# Reshaping a minibinder for peptide deformylase 2

The target is peptide deformylase 2 from Pseudomonadota: MIEPLPRILVSELCKFVMAILNILRYPDERLHKIATEVPSITREIRTLVSNMAETMYAAPGIGLAATQVDVHQRIIVIDVSETRDELLVLINPEIIASSGNAETQEGCLSVPGIFDKVTRAEEVTVRATGIDGKSFEMDASGLLAVCIQHEMDHLMGKVFVEYLSPFKQSRILSKLKKQARRQIA

The starting design is a 93-residue minibinder: QEEEEEYSSSEKNKRMEELLEELANDEEAMKQLEEAFKKKLGPEQQKLFREFMKELKKNKALNIKTPEDFIKAFKKYFRKKALLYFFFKKKKQ

A model of the two together, with the target as the first chain:
């Protein structure tokens, strides 16, 4: 039997939507888990990276760590481009050098509606494995440097609001609890 | 060879336009897609498929000839529109 073309389109669109992963919301304790190294780039890792990228784009965001989708392996995806077609995949990332300090407003897909300033290094050099399994090093500055540091914090169980004052953290928790109760109801 | 490609491309464009119109008017298929979108996407993103279908109807120059072309065009549209909403509400890492 030949499947009708409209059903093929529905099937492909459903596959796209099904690739979207659930993003954990702060203060979910799974956001505080420490990610472990990825030992090899398997088909399952490549699928996860693809789904993480689609999840990031759909949210929308410029970065996503595997911790945020309840996968505790050292994987982050980033795309700071305006064209949204320059995906950067960092597996087992390590900051090997950093310099400068800058205060930049940050937001997080796991902390919806909250934006505040965080101090990060202005420039970083990161070593990582690409999706092809090859090790590489790169220098980053500006928004990319901020995003790399933000996402790498997630792999260590850190969320950006935890840099803020205790007063701000308390207010954020109260606001997020109200949001969660209304969405459940 | 060029003449065959032009006829084939023109015929594929016409057939794809007819099939996209058929999908847009298929309330059961659209409901299925909307339910899938609702499970995974926020309110602004849930509207994007219907907006994309309306844009395709207006802009026949998109030259969508295959289901693969359609999916690529939708993903590009979806990502572009999602980013526009993001800029209005500040960037998220």
């Amino acid at each position: 039997m030949i499947e009708p073309l409209p059903r093929i389109l529905v099937s492909e669109l459903c596959k796209f939507v099904m690739a979207i992963l659930n993003i954990l919301r702060y203060p979910d304790e799974r956001l505080h888990k420490i990610a472990t190294e990825v030992p090899s780039i398997t088909r399952e890792i490549r699928t996860l990276v693809s789904n993480m990228a689609e999840t990031m784009y759909a949210a929308p965001g410029i970065g996503l760590a595997a911790t945020q989708v309840d996968v505790h392996q050292r994987i982050i995806v980033i795309d700071v481009s305006e064209t949204r077609d320059e995906l950067l995949v960092l597996i087992n990332p390590e900051i090997i050098a950093s310099s400068g300090n800058a205060e930049t407003q940050e937001g997080c897909l796991s902390v919806p509606g909250i934006f505040d300033k965080v101090t990060r290094a202005e420039e970083v050099t990161v070593r990582a494995t690409g999706i092809d399994g090859k090790s590489f090093e790169m220098d980053a500055s500006g928004l990319l440097a901020v995003c790399i540091q933000h996402e790498m914090d997630h792999l260590m169980g850190k969320v950006f609001v935890e840099y803020l004052s205790p007063f701000k953290q308390s207010r954020i928790l109260s606001k997020l609890k109200k949001q969660a109760r209304r969405q459940i109801a | 060879q060029e003449e065959e490609e032009e006829y084939s491309s023109s015929e594929k464009n016409k057939r794809m336009e007819e099939l996209l119109e058929e999908l847009a008017n298929d309330e059961e298929a659209m409901k299925q897609l909307e339910e899938a979108f609702k499970k995974k996407l926020g309110p602004e993103q849930q509207k994007l498929f219907r907006e994309f279908m309306k844009e395709l109807k207006k802009n026949k120059a998109l030259n969508i000839k295959t289901p693969e072309d359609f999916i690529k065009a939708f993903k590009k549209y979806f990502r572009k529109k999602a980013l526009l909403y993001f800029f209005f509400k500040k960037k998220k890492q």

The binder's four helices gather around a largely hydrophobic stretch near the target's N-terminus, including L5, L9, L13, F16 and V17. The fourth helix also reaches target E54, Y57, P60, E82 and R84, a more polar surface.

The structures and binding outcomes here are predictions, with no measurements behind them. Each trial makes swaps in the best binder so far, called the working design.

## Trial 1

I71->N + K75->Y + L83->Y is predicted to strongly destabilize the complex. Binder I71 rests against target E12 and L13, K75 against target F16, and L83 against target E82 and R84. Polar asparagine may suit that leucine poorly, but the variant cannot be placed reliably.

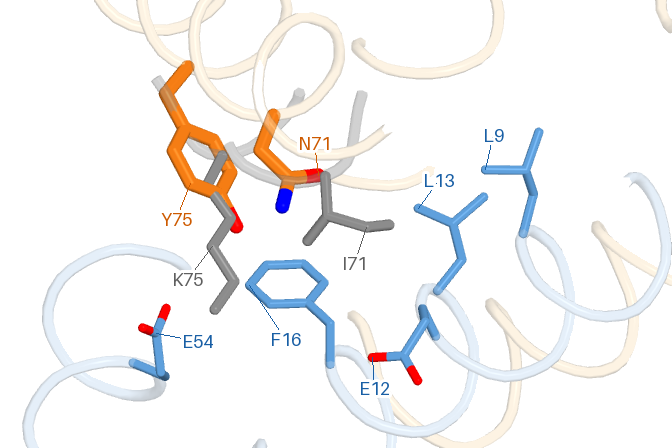
K75->Y + I71->N overlaid on the earlier pose near target E12, L13 and F16, with old side chains gray, new ones orange and target residues blue. Throughout, dashed lines are the polar contacts of just the one model drawn; the discussion ignores those that don't recur across predictions.

## Trial 2

L19->Y + F37->M + F74->Y is computed to be highly unfavorable. All three original residues cover the target's N-terminal helix, with binder F74 against target L13 and F16. Burying tyrosine hydroxyls there could be costly, though no dependable pose emerges to show it.

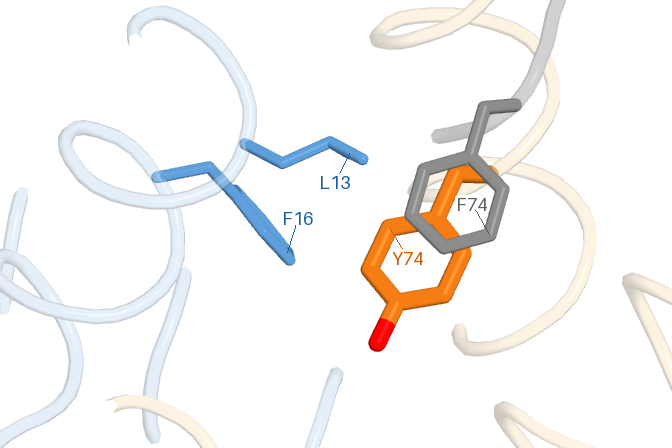
F74->Y beside target L13 and F16.

## Trial 3

With E22->F + K90->V + K91->R, the prediction is a large destabilization. Binder E22 only grazes target P6, K91 brushes target G107 and F115, and K90 has no steady partner. These sparse contacts do not explain the result, and the variant's placement is uncertain.

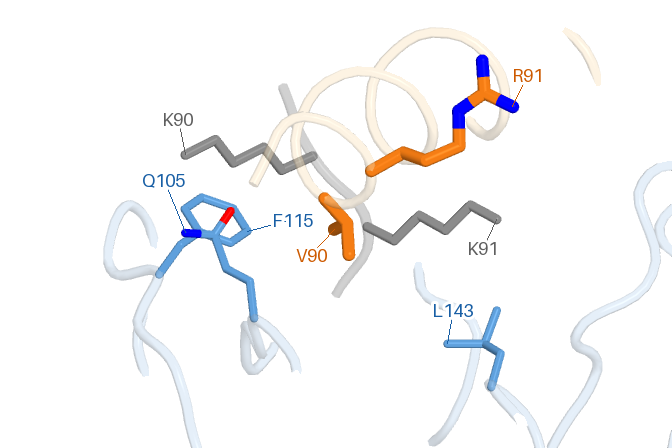
K91->R + K90->V overlaid on the earlier pose near target Q105, F115 and L143.

## Trial 4

M16->S + L20->Y + L23->V + F86->W is computed to be unfavorable. Binder L23 sits on target L9, and binder F86 on target P60. Shrinking one and enlarging the other may spoil the fit, but the new contacts cannot be trusted.

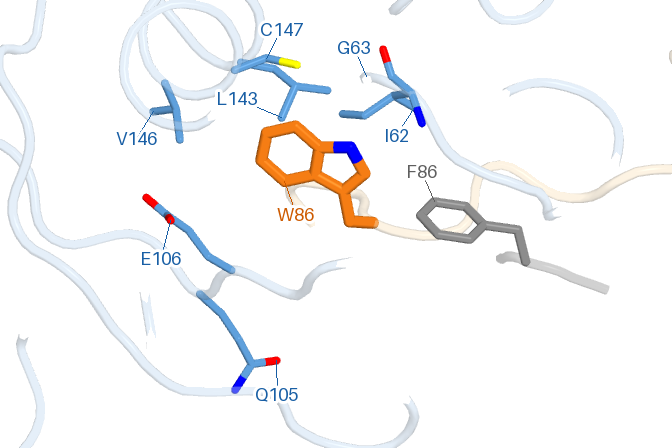
F86->W overlaid on the earlier pose, with target I62, E106 and V146.

## Trial 5

E35->D + A36->V + L83->F + Q93->F is predicted to stabilize the complex and becomes the working design. Binder position 93, previously without a steady contact, settles among target I62, E106, L143, V146, C147 and H150, and forms backbone hydrogen bonds with target G107 and L109. An aromatic ring plausibly suits this largely nonpolar pocket.

Binder V36 also packs against target C14 and V17, where alanine hardly reached. Binder F83 keeps leucine's partners, and D35 stays off the interface. No single swap can claim the gain.

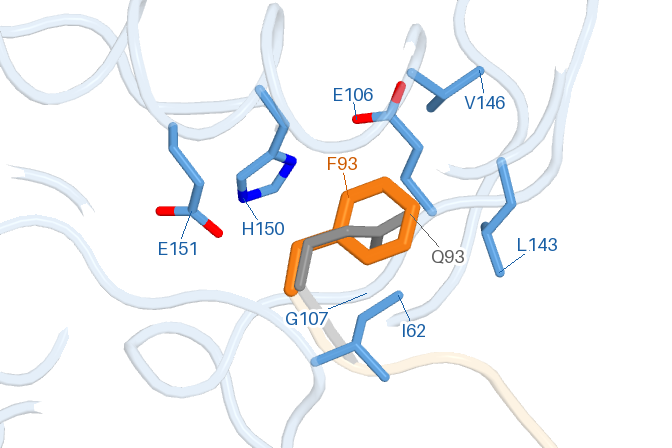
Q93->F among target I62, E106, L143, V146 and H150.

## Trial 6

L20->V + A29->L + K91->I is computed to be favorable, and all three carry forward. The longer binder L29 reaches target P6 and V10, while V20 still only skims target L9. Binder position 91 trades target L143 and a backbone bond to target G107 for packing against target I62. Extra hydrophobic coverage may explain the benefit.

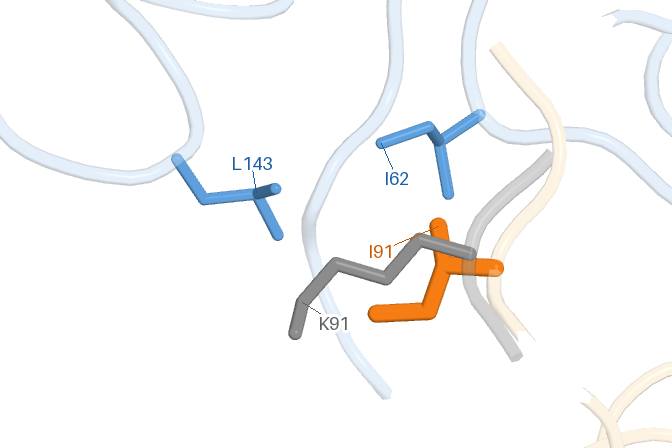
K91->I with target I62 and L143.

## Trial 7

P67->I alone is predicted to stabilize the complex and is kept. Both residues contact target I8 and L9, but the surroundings shift: binder L23 gains target V10, and binder V36 and K40 gain target M18. Binder L41 and F70 lose target I20 and L13, respectively. Replacing rigid proline may let the helices seat better.

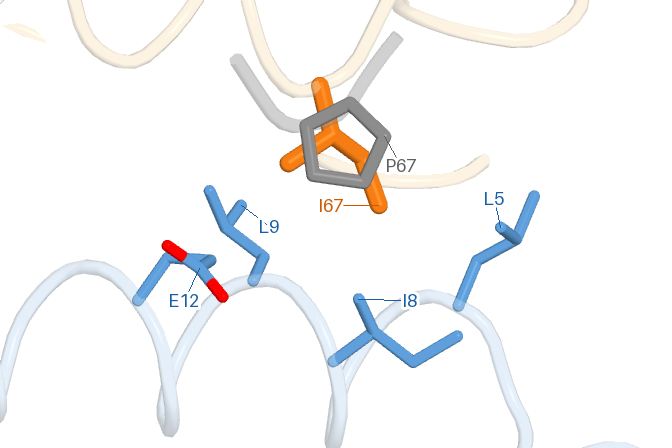
P67->I beside target L5, I8, L9 and E12.

## Trial 8

L41->I is computed to be unfavorable. Leucine in this binder loop lies against target V17, whereas isoleucine only grazes target V17 and I20. Branching closer to the backbone probably fits less well, and a new hydrogen bond from binder R79 to the backbone of target R84 does not compensate.

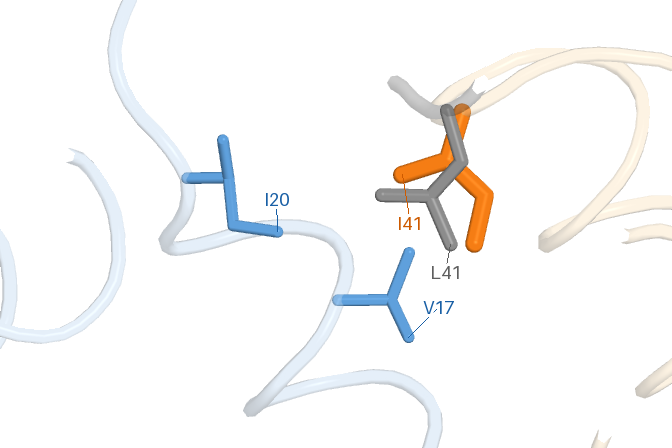
L41->I near target V17 and I20.

## Trial 9

I71->V + I91->K + K92->F + F93->Q is computed to be roughly neutral and is not kept. Binder V71 loosens contact with target L9, E12 and L13, and the binder's last three residues lose all steady contacts, pocket included. The contacts do not explain why this costs so little, but the tail's grip appears dispensable here.

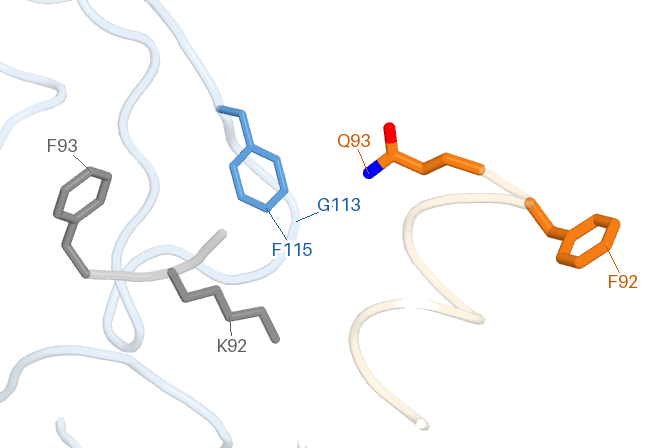
F93->Q + K92->F near target G113 and F115, with the old binder overlaid on the new pose.

## Trial 10

R79->A + A82->M + K90->G leaves predicted stability about level, so the working design stands. Binder position 79 loses its salt bridge to target E54, and position 90 slips away from target F115. Meanwhile, binder M82 packs against target P60 and binder K76 pairs with target D85, possibly offsetting those losses.

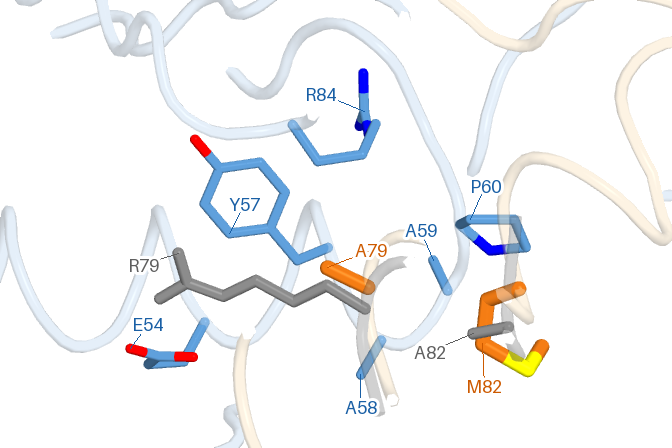
R79->A + A82->M with target E54, Y57, P60 and R84.

## Trial 11

L33->Y + F49->I + F86->L is predicted to destabilize the complex severely. Binder L33 and F49 both meet target L13, while binder F86 meets target P60. Disturbed packing around target L13 is a plausible cause, although the variant has no reliable pose.

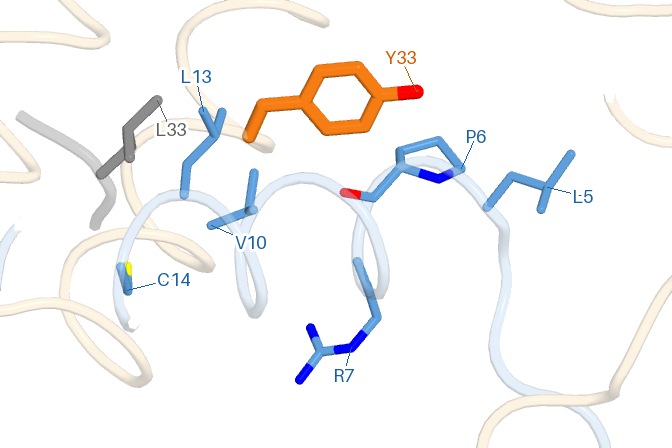
L33->Y overlaid on the earlier pose near target V10, L13 and C14.

## Trial 12

L19->T + Q32->E + F86->N is computed to be favorable and joins the working design. Binder E32 forms a salt bridge with target R7, where glutamine had no steady partner. Binder T19 keeps target L5 and P6 but releases L9, binder N86 still touches target P60, and binder I67 gains target E12. The charge pair is an appealing explanation, though it is not tested alone.

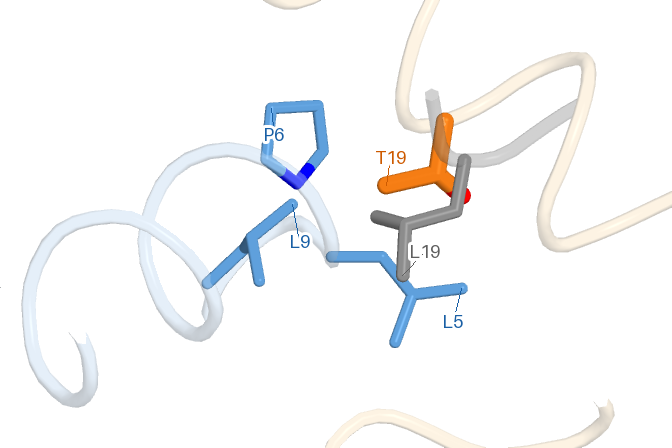
L19->T beside target L5, P6 and L9.

## Trial 13

For F87->K, the computed effect is neutral, and the swap is dropped. Lysine pairs with target E82 where phenylalanine made no lasting contact, while binder I67 loses target L5. The cost of pulling charges from water may cancel the new salt bridge's benefit.

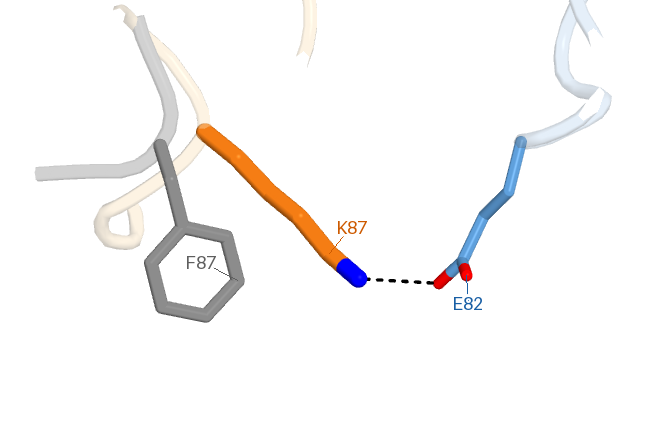
F87->K with target E82.

## Trial 14

E32->R + L41->I + F70->A + K75->E is computed to be strongly unfavorable. Binder E32 and K75 pair with target R7 and E54, so reversing them probably sets like charges face to face. Alanine also removes a ring from target L9, and L41->I was already unfavorable alone. With no trustworthy pose, the causes cannot be separated.

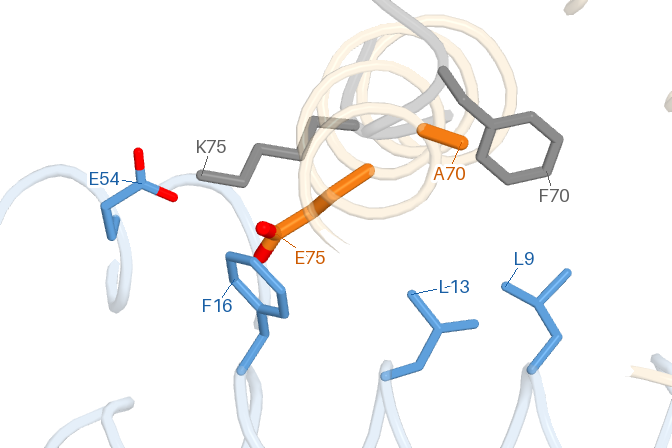
K75->E + F70->A with target L9, L13, F16 and E54.

## Trial 15

R79->A by itself is predicted to destabilize the complex sharply. Alanine still touches target Y57 and R84, but the salt bridge to target E54 disappears, suggesting that the charge matters. The same swap was tolerated in trial 10, perhaps because its companion swaps or the earlier working design compensated.

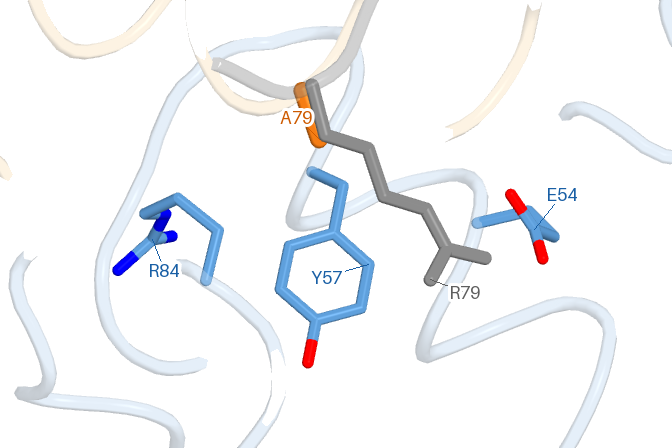
R79->A near target E54, Y57 and R84.

## Trial 16

F49->L + F78->L + F83->Q + F93->M is computed to be very unfavorable. Binder L49 keeps target L13, and binder M93 still occupies the pocket. However, binder position 78 loses target A58, and position 83 loses target I62 and E82. Farther away, binder L29 releases target P6 and R7, and the salt bridge from binder E32 breaks. The rings may collectively help position the helices.

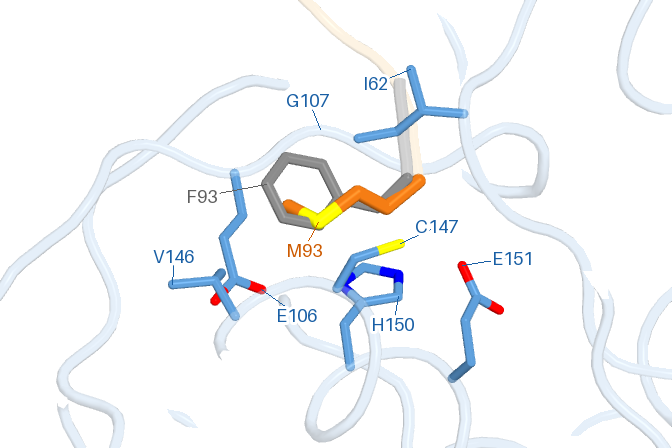
F93->M among target I62, E106, V146, C147 and H150.

## What the predictions favor

The best design is the one from trial 12, computed to be far more favorable than the start: QEEEEEYSSSEKNKRMEETVEELANDEELMKELEDVFKKKLGPEQQKLFREFMKELKKNKALNIKTIEDFIKAFKKYFRKKAFLYNFFKKIKF

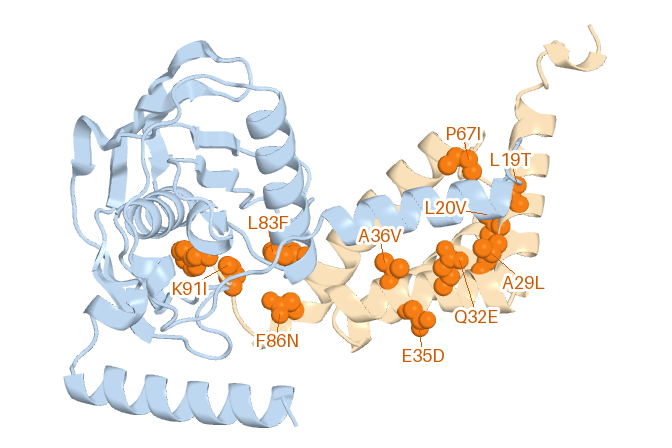
The final complex, with the target pale blue, the binder pale orange and side chains that differ from the start as orange spheres.

The predictions favor broad nonpolar coverage of the target's N-terminal helix. Binder L29, V36 and I67 supply aliphatic packing alongside L33, F49, F74 and F78. Single swaps support isoleucine over proline at 67, and leucine over isoleucine at 41.

Around that patch, they favor complementary charges: binder R79 opposite target E54 has the clearest support, with binder K75 sharing that partner and binder E32 facing target R7. An added salt bridge to target E82 brings no net gain. Binder F93 fills the pocket by target I62 and V146, though a variant without that contact fares about as well.

The changes to avoid, mostly judged from combined swaps, are polar groups in the packing around target L13 and F16, reversed charges at the salt bridges, and removal of several aromatic rings at once.